Antibody Fv variants against a DUF7079 family protein

The starting design was an antibody Fv that sat, mainly through its heavy chain, on helices and adjoining loops of a DUF7079 family protein from unclassified Thiomonas. All structures and binding outcomes here are predictions, with no measurements behind them.

Target: MRIQDLGNSMTPDDREFIWTQLADFFTTADVAAYADFPRLAEFPLRDLREIFFGEVAIVCGHNLLGTTPSLSEGFDPDWVKREARRVIARRARGVRGRAAYLASRLVYRCLCGGVWREVEAALARLPRRSAP

Starting design: VH: EVQLVESGGGLVQPGGSLRLSCAASGFDISVLGTHWVRQAPGKGLEWVASIRPSIGTTSYADSVKGRFTISADTSKNTAYLQMNSLRAEDTAVYYCARREWIYDEDQLYDAVLYWGQGTLVTVSS VL: DIQMTQSPSSLSASVGDRVTITCRASQSVSDNGFAWYQQKPGKAPKLLIYSASNLLSGVPSRFSGSRSGTDFTLTISSLQPEDFATYYCQQYQSLLVLTFGQGTKVELK

Backbone model:
């Protein structure tokens, strides 16, 4: 699968929105109080899944590994955006950068499946938008 | 259809141990959280412990910290409460309860929506 | 830590009465974390109202919830025979930490 197949119609603002919304699912923050689920649902689930595992989980999945308390206020959104951009840059940066990216992606894909199921379950509760 | 079924209650001596189970059907216990809530005879509801399996986080009431352990086995769709060093004041009906997404007027909410029937734990000499 | 003080602890009422139960939070709390439950003897609690004022589907419209400052109110506009029960407020101190009020028993006068 090509890493860059996502989001030809997706704006940079859309991608930043997705990053910050999905990041809070890795924390004890009250995502129901703060998330814009209707706007998240505007994107194809396949695209959200790819951004989740390819970008967000790599940035945020470490929060699942420690014995320290999970963040109750969520992640700093500016930090999430910076780190997601670093992930994208790494996967484009020659053989070593891409290898490091794929290794991280494999690890966090194994770790973060439960968090994705929460996201998926939330979006499944919304009514489907009718396509003309 | 959603069901939660508690089991494992019974009579136990002080200092003893019991393991409660909360078997879930009709939903995935890895989604959101499962809570144990107890009610002593003639008393109100008291939160005991919670688990959110997706992020591996647990929480406990001060009255049970160090003695009780909540866990989940997502492959069996079952949550557990291991109760050690039991005391007379732990005597109660123990409910498991599930947090769930609720869609209402273009928004999602979550709430503790589904409850099991409860299982009685009696700690007595 | 947030404490929830529920009042009254009990009340007697007749069918058709308007019943009001108050739950006071010790500090400011979010509507999202606040719920009302009904419990009848020998039964598990049932969710009535979530997010302070949202009526769960299937709950009769005579039940309503509201908030004024740190006071949350459950109102039953016209009490029915099946409404004699104990009512609990509940809030989240965090998604994994719950706090319940002491309960209000509604009894037939």
């Amino acid at each position: 699968m090509r890493i860059q197949d996502l989001g030809n119609s997706m704006t940079p603002d859309d991608r930043e929105f997705i990053w910050t919304q999905l990041a809070d699912f890795f924390t004890t923050a009250d995502v129901a109080a703060y998330a814009d689920f209707p706007r998240l649902a505007e994107f194809p689930l396949r695209d959200l899944r790819e951004i989740f595992f390819g970008e967000v989980a790599i940035v945020c999945g470490h929060n699942l590994l420690g014995t320290t308390p999970s963040l109750s206020e969520g992640f700093d959104p500016d930090w999430v955006k910076r780190e997601a951009r670093r992930v994208i840059a790494r996967r484009a940066r020659g053989v070593r950068g891409r290898a490091a990216y794929l290794a991280s992606r494999l690890v966090y894909r194994c770790l973060c499946g439960g968090v994705w199921r929460e996201v998926e379950a939330a979006l499944a509760r919304l009514p489907r938008r009718s396509a003309p | 259809e959603v069901q939660l079924v508690e089991s494992g209650g019974g009579l136990v001596q002080p200092g003893g141990s019991l393991r409660l189970s909360c078997a879930a059907s009709g939903f995935d216990i890895s989604v959101l959280g499962t809570h144990w809530v107890r009610q002593a005879p003639g008393k109100g509801l008291e939160w005991v412990a919670s688990i959110r399996p997706s992020i591996g986080t647990t929480s406990y009431a001060d009255s049970v910290k160090g003695r009780f352990t909540i866990s989940a086995d997502t492959s069996k769709n079952t949550a557990y409460l291991q109760m050690n060093s039991l005391r007379a004041e732990d005597t109660a009906v123990y409910y498991c309860a599930r947090r769930e997404w609720i869609y209402d007027e273009d928004q999602l909410y979550d709430a503790v929506l589904y409850w099991g029937q409860g299982t009685l734990v009696t700690v007595s000499s | 830590d947030i404490q929830m003080t529920q009042s009254p602890s009990s009340l007697s009422a007749s069918v058709g009465d308007r019943v009001t139960i108050t739950c006071r939070a010790s500090q400011s709390v979010s509507d999202n974390g606040f719920a009302w439950y009904q419990q009848k003897p020998g039964k598990a609690p049932k969710l009535l109202i979530y997010s302070a004022s949202n009526l769960l589907s299937g709950v009769p419209s005579r039940f309503s919830g509201s908030r004024s400052g740190t006071d949350f109110t459950l109102t039953i506009s016209s009490l029915q025979p099946e409404d004699f029960a104990t009512y609990y407020c509940q809030q989240y101190q965090s998604l994994l930490v719950l706090t319940f009020g002491q309960g209000t028993k509604v009894e037939l006068k």

HC and LC mark the binder's heavy and light chains, and residues without either label belong to the target. Numbering is sequential along each chain, following no antibody scheme.

In CDR-H3, HC Trp101, HC Tyr103 and HC Leu108 covered a hydrophobic patch around Phe37, Ala122 and Leu126, while HC Glu100 paired with Arg125. Glu118 was held by HC Arg52, HC Ser54 and the backbone of HC Leu32. HC Asp28 paired with Arg117, HC Ile55 lay against Phe26 and Leu64, and the light chain touched Ala29, Asp30 and Ala33.

When HC Ile55Pro and HC Tyr103Phe were made, the binder was predicted to bind far worse than the starting design. It found no reliable pose, so new contacts could not be read. Proline may have distorted the loop facing Phe26 and Leu64, whereas phenylalanine only removed a hydroxyl near Leu126 and Pro127.

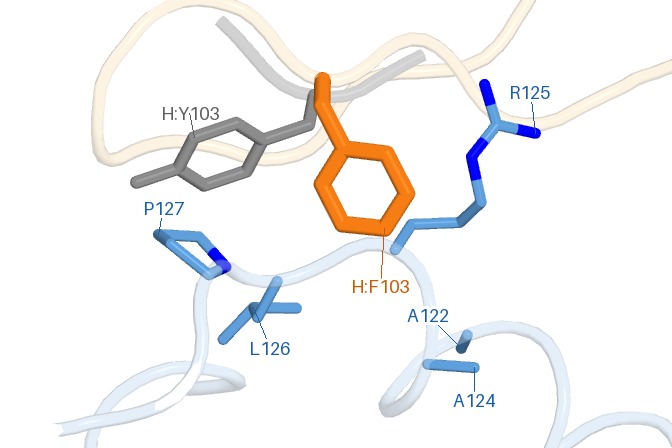
HC Tyr103Phe laid onto the earlier pose near Leu126 and Pro127, with the old side chain gray, the new one orange and target residues blue. Each close-up shows one of several predicted models, with close polar atoms joined by dashes; the discussion ignores those that don't recur across predictions.

HC Ile55Val with HC Leu108Ala left the modelled binder holding the target far less tightly. Its placement was uncertain. Both replacements shortened hydrophobic side chains, plausibly leaving gaps against Phe26 and Leu64 and against Phe37, Ala122 and Leu126, respectively.

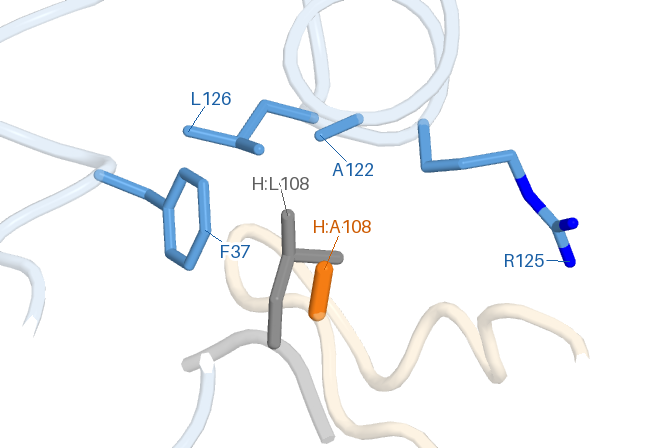
HC Leu108Ala laid onto the earlier pose, beside Phe37, Ala122 and Leu126.

With HC Glu100Arg and LC Leu95Val, the computed complex seemed far more loosely bound. No dependable pose emerged. Arginine put a positive charge where glutamate had paired with Arg125, a likely source of repulsion, and valine shortened the side chain that had met Ala29 and Asp30.

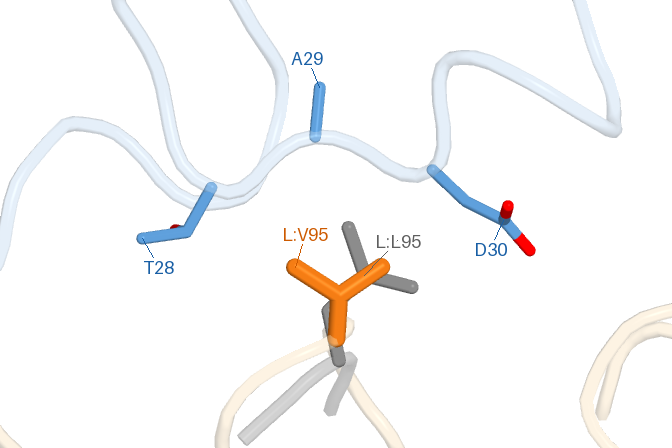
LC Leu95Val beside Thr28, Ala29 and Asp30.

Predicted binding after HC Leu32Asp and HC Ile55Asn was greatly reduced, and the binder could not be placed with confidence. Aspartate may have repelled Glu118, which had bonded to the backbone at that position, while polar asparagine probably suited Phe26 and Leu64 poorly.

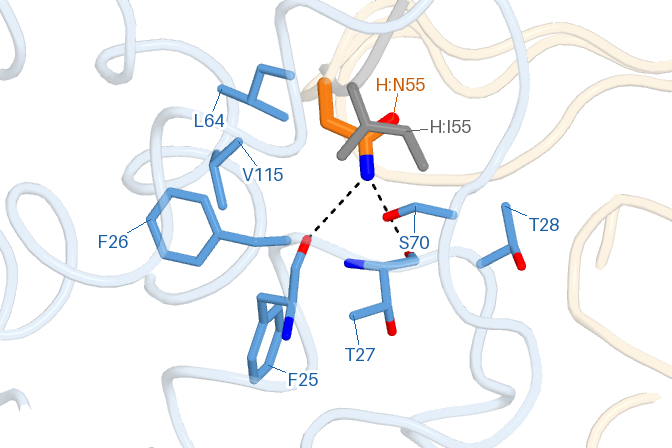
HC Ile55Asn beside Phe26, Thr27 and Leu64.

Once HC Ser30Ala and LC Asn32Asp were made, the binder was expected to bind better, and this variant became the current lead. HC Ala30, like the serine, only grazed Arg117 and Glu118. LC Asp32 still touched Ala33 but brought a like charge near Asp30, and LC Leu95 lost contact with Ala29. These contacts did not explain the gain.

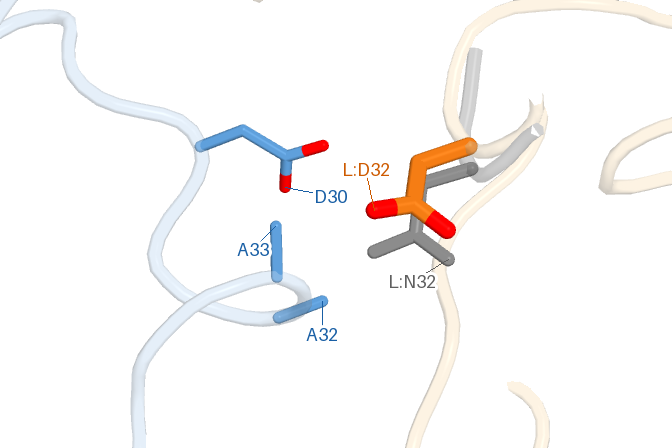
LC Asn32Asp beside Asp30, Ala32 and Ala33.

HC Ser54Thr with HC Tyr103Gly left predicted binding far weaker than the current lead's, with no trustworthy pose. Serine had fitted against Gly114 and Val115 while hydrogen bonding to Glu118, so threonine's extra methyl may have crowded the site. Glycine removed the ring that had covered Leu126 and Pro127.

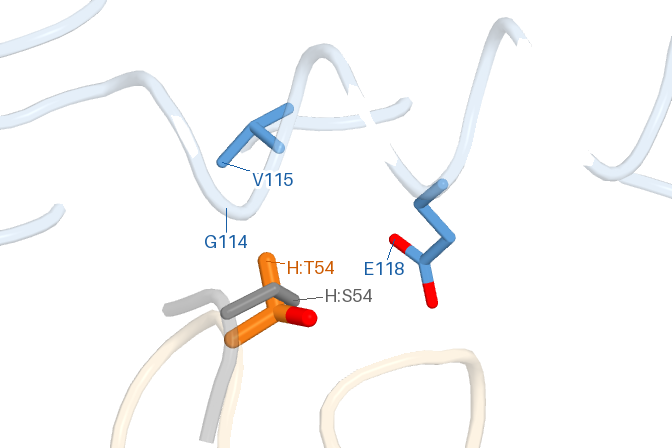
HC Ser54Thr beside Gly114, Val115 and Glu118.

With HC Thr57Tyr and HC Leu108Glu, the modelled complex seemed far looser, and its arrangement was unresolved. Tyrosine added bulk where threonine had brushed Thr28. Glutamate might have paired with Arg125, but burying its charge against Phe37, Ala122 and Leu126 would probably have been costly.

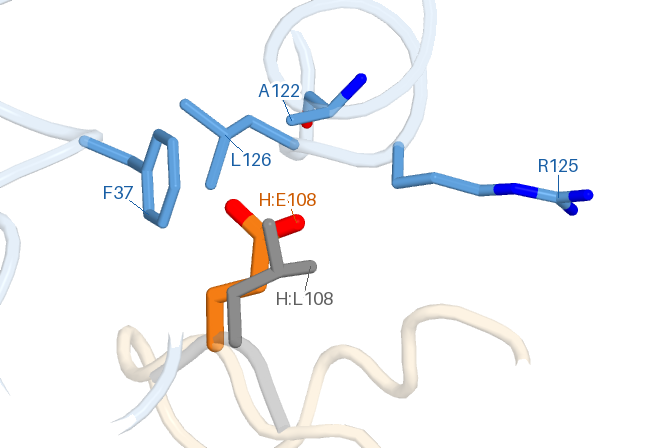
HC Leu108Glu beside Phe37, Ala122, Arg125 and Leu126.

Computed binding after HC Leu32Pro and LC Leu95Lys was sharply reduced. Proline has no backbone NH, and the hydrogen bond to Glu118 disappeared. HC Trp101 also lost Ala121, and HC Arg98 came near the like-charged Arg125. The lysine formed a salt bridge with Asp30 where leucine had skimmed Thr28, but this apparently could not compensate.

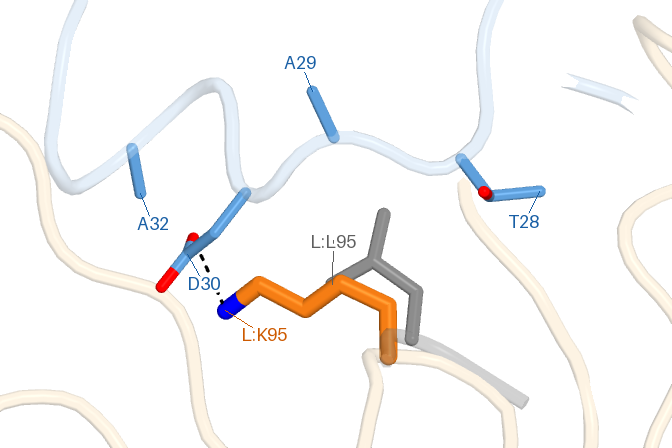
LC Leu95Lys beside Thr28, Ala29 and Asp30.

When HC Leu32Gly and HC Leu108Lys were made, the binder was predicted to bind far worse. Glycine kept the backbone bond to Glu118, but lysine gave up leucine's contacts with Phe37, Ala122, Arg125 and Leu126, and both HC Val31 and HC Trp101 lost Ala121. The lost packing probably outweighed gains such as a salt bridge from HC Arg99 to Asp30.

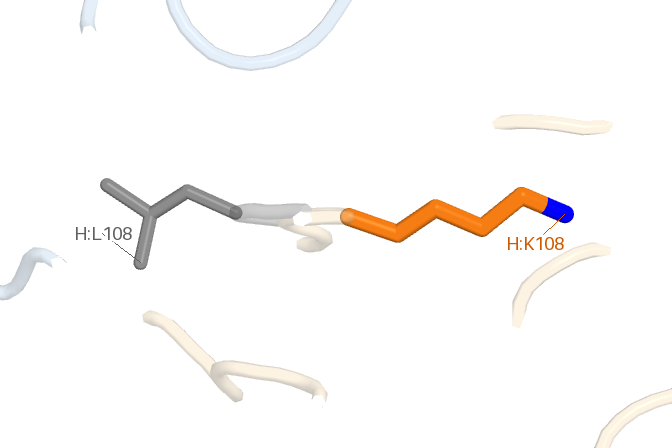
HC Leu108Lys, with the old binder laid onto the new pose.

HC Thr58Ala with LC Asp32Leu left the modelled binder holding the target less tightly. HC position 58 made no lasting contact before or after. LC Leu32 stayed against Ala33 and removed the like charge near Asp30, so the contacts offered no clear reason for the decline.

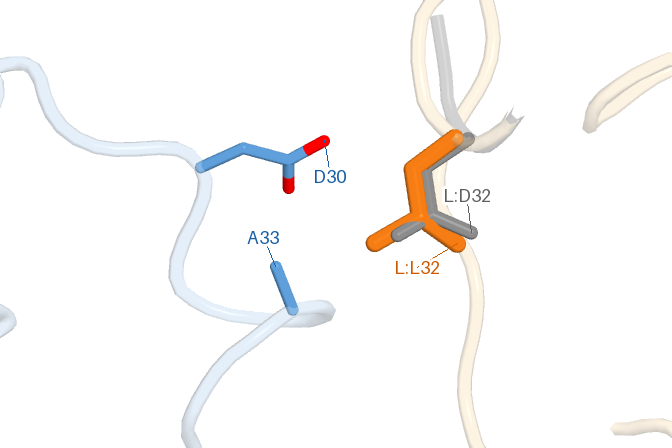
LC Asp32Leu beside Asp30 and Ala33.

With HC Ala30Val and HC Leu113Ala, the computed complex seemed more tightly bound, and both replacements entered the current lead. Valine rested against Gly114 and Arg117, where alanine had hardly reached the target. That added packing was a plausible cause, although HC Trp101 lost Ala32, and HC position 113, which had no steady contact either way, could have acted indirectly.

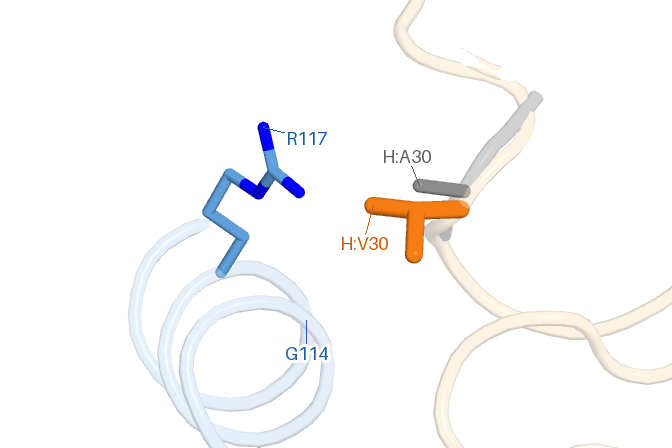
HC Ala30Val beside Gly114 and Arg117.

Predicted binding after HC Leu32Tyr and HC Ser54Val fell steeply, and no credible pose remained. Both positions had engaged Glu118. Valine lacked the hydroxyl that bonded to it, and tyrosine may have been too large for the space leucine had filled.

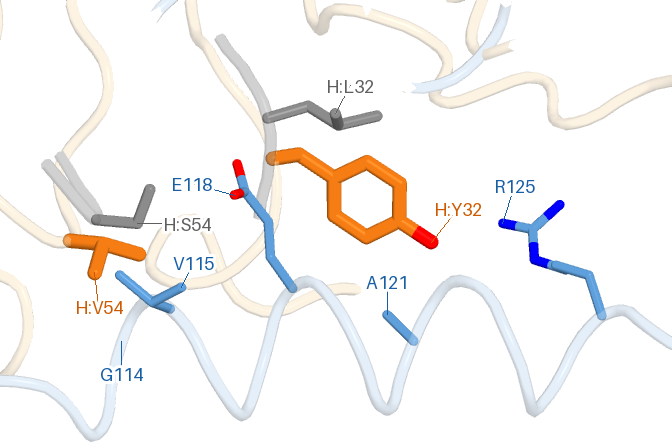
HC Ser54Val and HC Leu32Tyr laid onto the earlier pose, near Gly114, Val115 and Glu118.

Once HC Arg52Lys and LC Tyr92Lys were made, the binder was expected to bind better, and this variant became the current lead. HC Lys52 kept the salt bridge with Glu118 but lost arginine's hydrogen bonds to the backbone of Phe25 and Thr27. LC Lys92 paired with Asp30, where tyrosine had made no steady contact, and HC Trp101 regained Ala32.

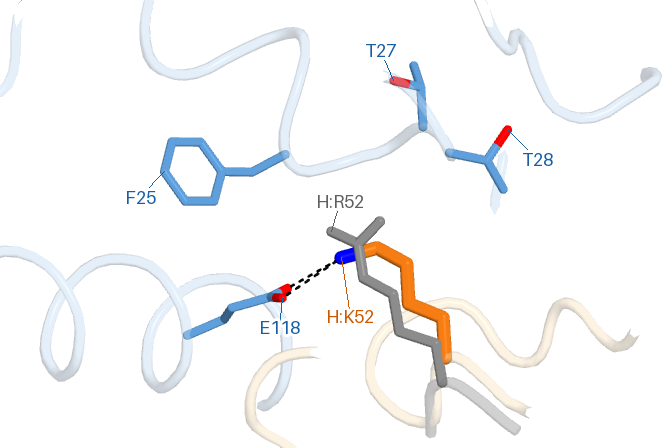
HC Arg52Lys beside Phe25, Thr27 and Glu118.

HC Lys52Arg with LC Val29Ile left predicted binding about as tight, so the current lead stayed. Arginine kept the Glu118 bridge and recovered its bonds to Phe25 and Thr27, while LC position 29 remained off the interface. Either base thus seemed to serve at HC position 52, suggesting that LC Lys92 had supplied the preceding gain.

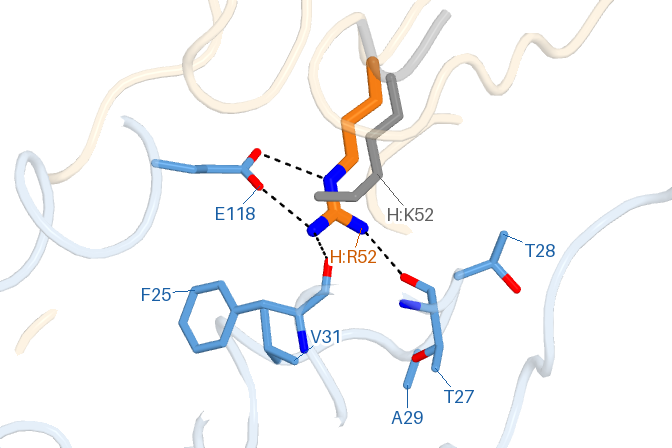
HC Lys52Arg beside Phe25, Thr27 and Glu118.

With HC Val30Pro and HC Ser54Gly, the modelled complex seemed far more loosely bound. Proline lost valine's packing against Gly114 and Arg117, and glycine lost serine's hydrogen bond to Glu118. The HC Asp28 bridge to Arg117 and the HC Leu32 bond to Glu118 also went, suggesting a wider loosening along this helix.

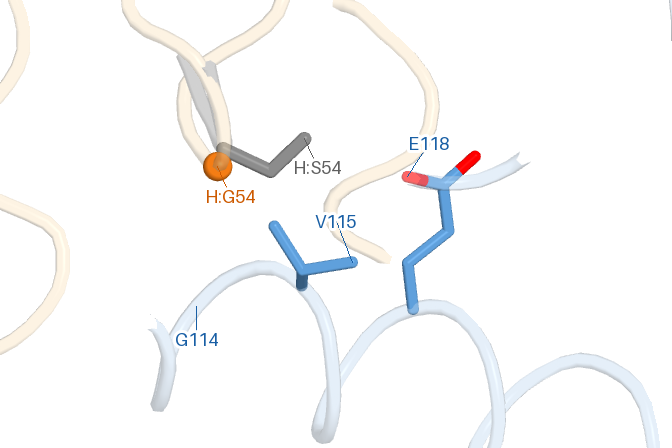
HC Ser54Gly beside Gly114, Val115 and Glu118.

Computed binding after HC Val30Ser and LC Asp31Asn was reduced. Serine traded packing against Gly114 and Arg117 for a hydrogen bond to Arg117, and HC Leu108 lost Arg125. Since LC position 31 had no stable contact in either form, valine's packing was probably worth more than the new bond.

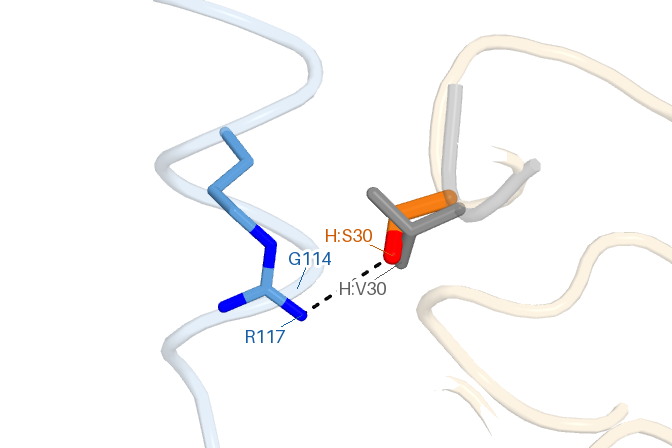
HC Val30Ser beside Gly114 and Arg117.

The best design overall carried HC Ser30Val, HC Arg52Lys, HC Leu113Ala, LC Asn32Asp and LC Tyr92Lys. It was predicted to bind far better than the starting design, with a confidently modelled interface.

Final design: VH: EVQLVESGGGLVQPGGSLRLSCAASGFDIVVLGTHWVRQAPGKGLEWVASIKPSIGTTSYADSVKGRFTISADTSKNTAYLQMNSLRAEDTAVYYCARREWIYDEDQLYDAVAYWGQGTLVTVSS VL: DIQMTQSPSSLSASVGDRVTITCRASQSVSDDGFAWYQQKPGKAPKLLIYSASNLLSGVPSRFSGSRSGTDFTLTISSLQPEDFATYYCQQKQSLLVLTFGQGTKVELK

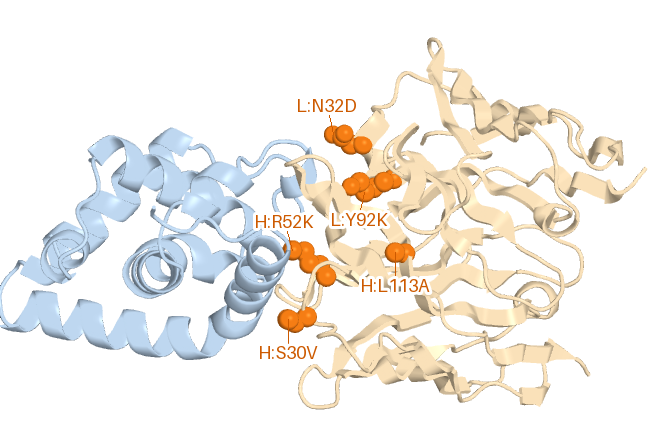
The final complex, with the target pale blue, the binder pale orange and side chains that differ from the start as orange spheres.

The predictions favored large hydrophobic side chains over Phe37, Ala122 and Leu126, supplied by HC Trp101, HC Tyr103 and HC Leu108, with HC Ile55 against Phe26 and Leu64 and HC Val30 against Gly114 and Arg117. Around Glu118 they favored a backbone NH at HC position 32, lysine or arginine at HC position 52 and serine's small hydroxyl at HC position 54. Opposite charges completed the interface: HC Asp28 for Arg117, HC Glu100 for Arg125 and LC Lys92 for Asp30.

Because replacements came in pairs, these preferences remain inferences. The predictions argued against shrinking or charging HC Leu108, replacing HC Leu32, HC Ser54 or HC Ile55, and reversing the charge of HC Glu100. They also disfavored gaining a salt bridge at the expense of the hydrophobic patch or the backbone bond to Glu118.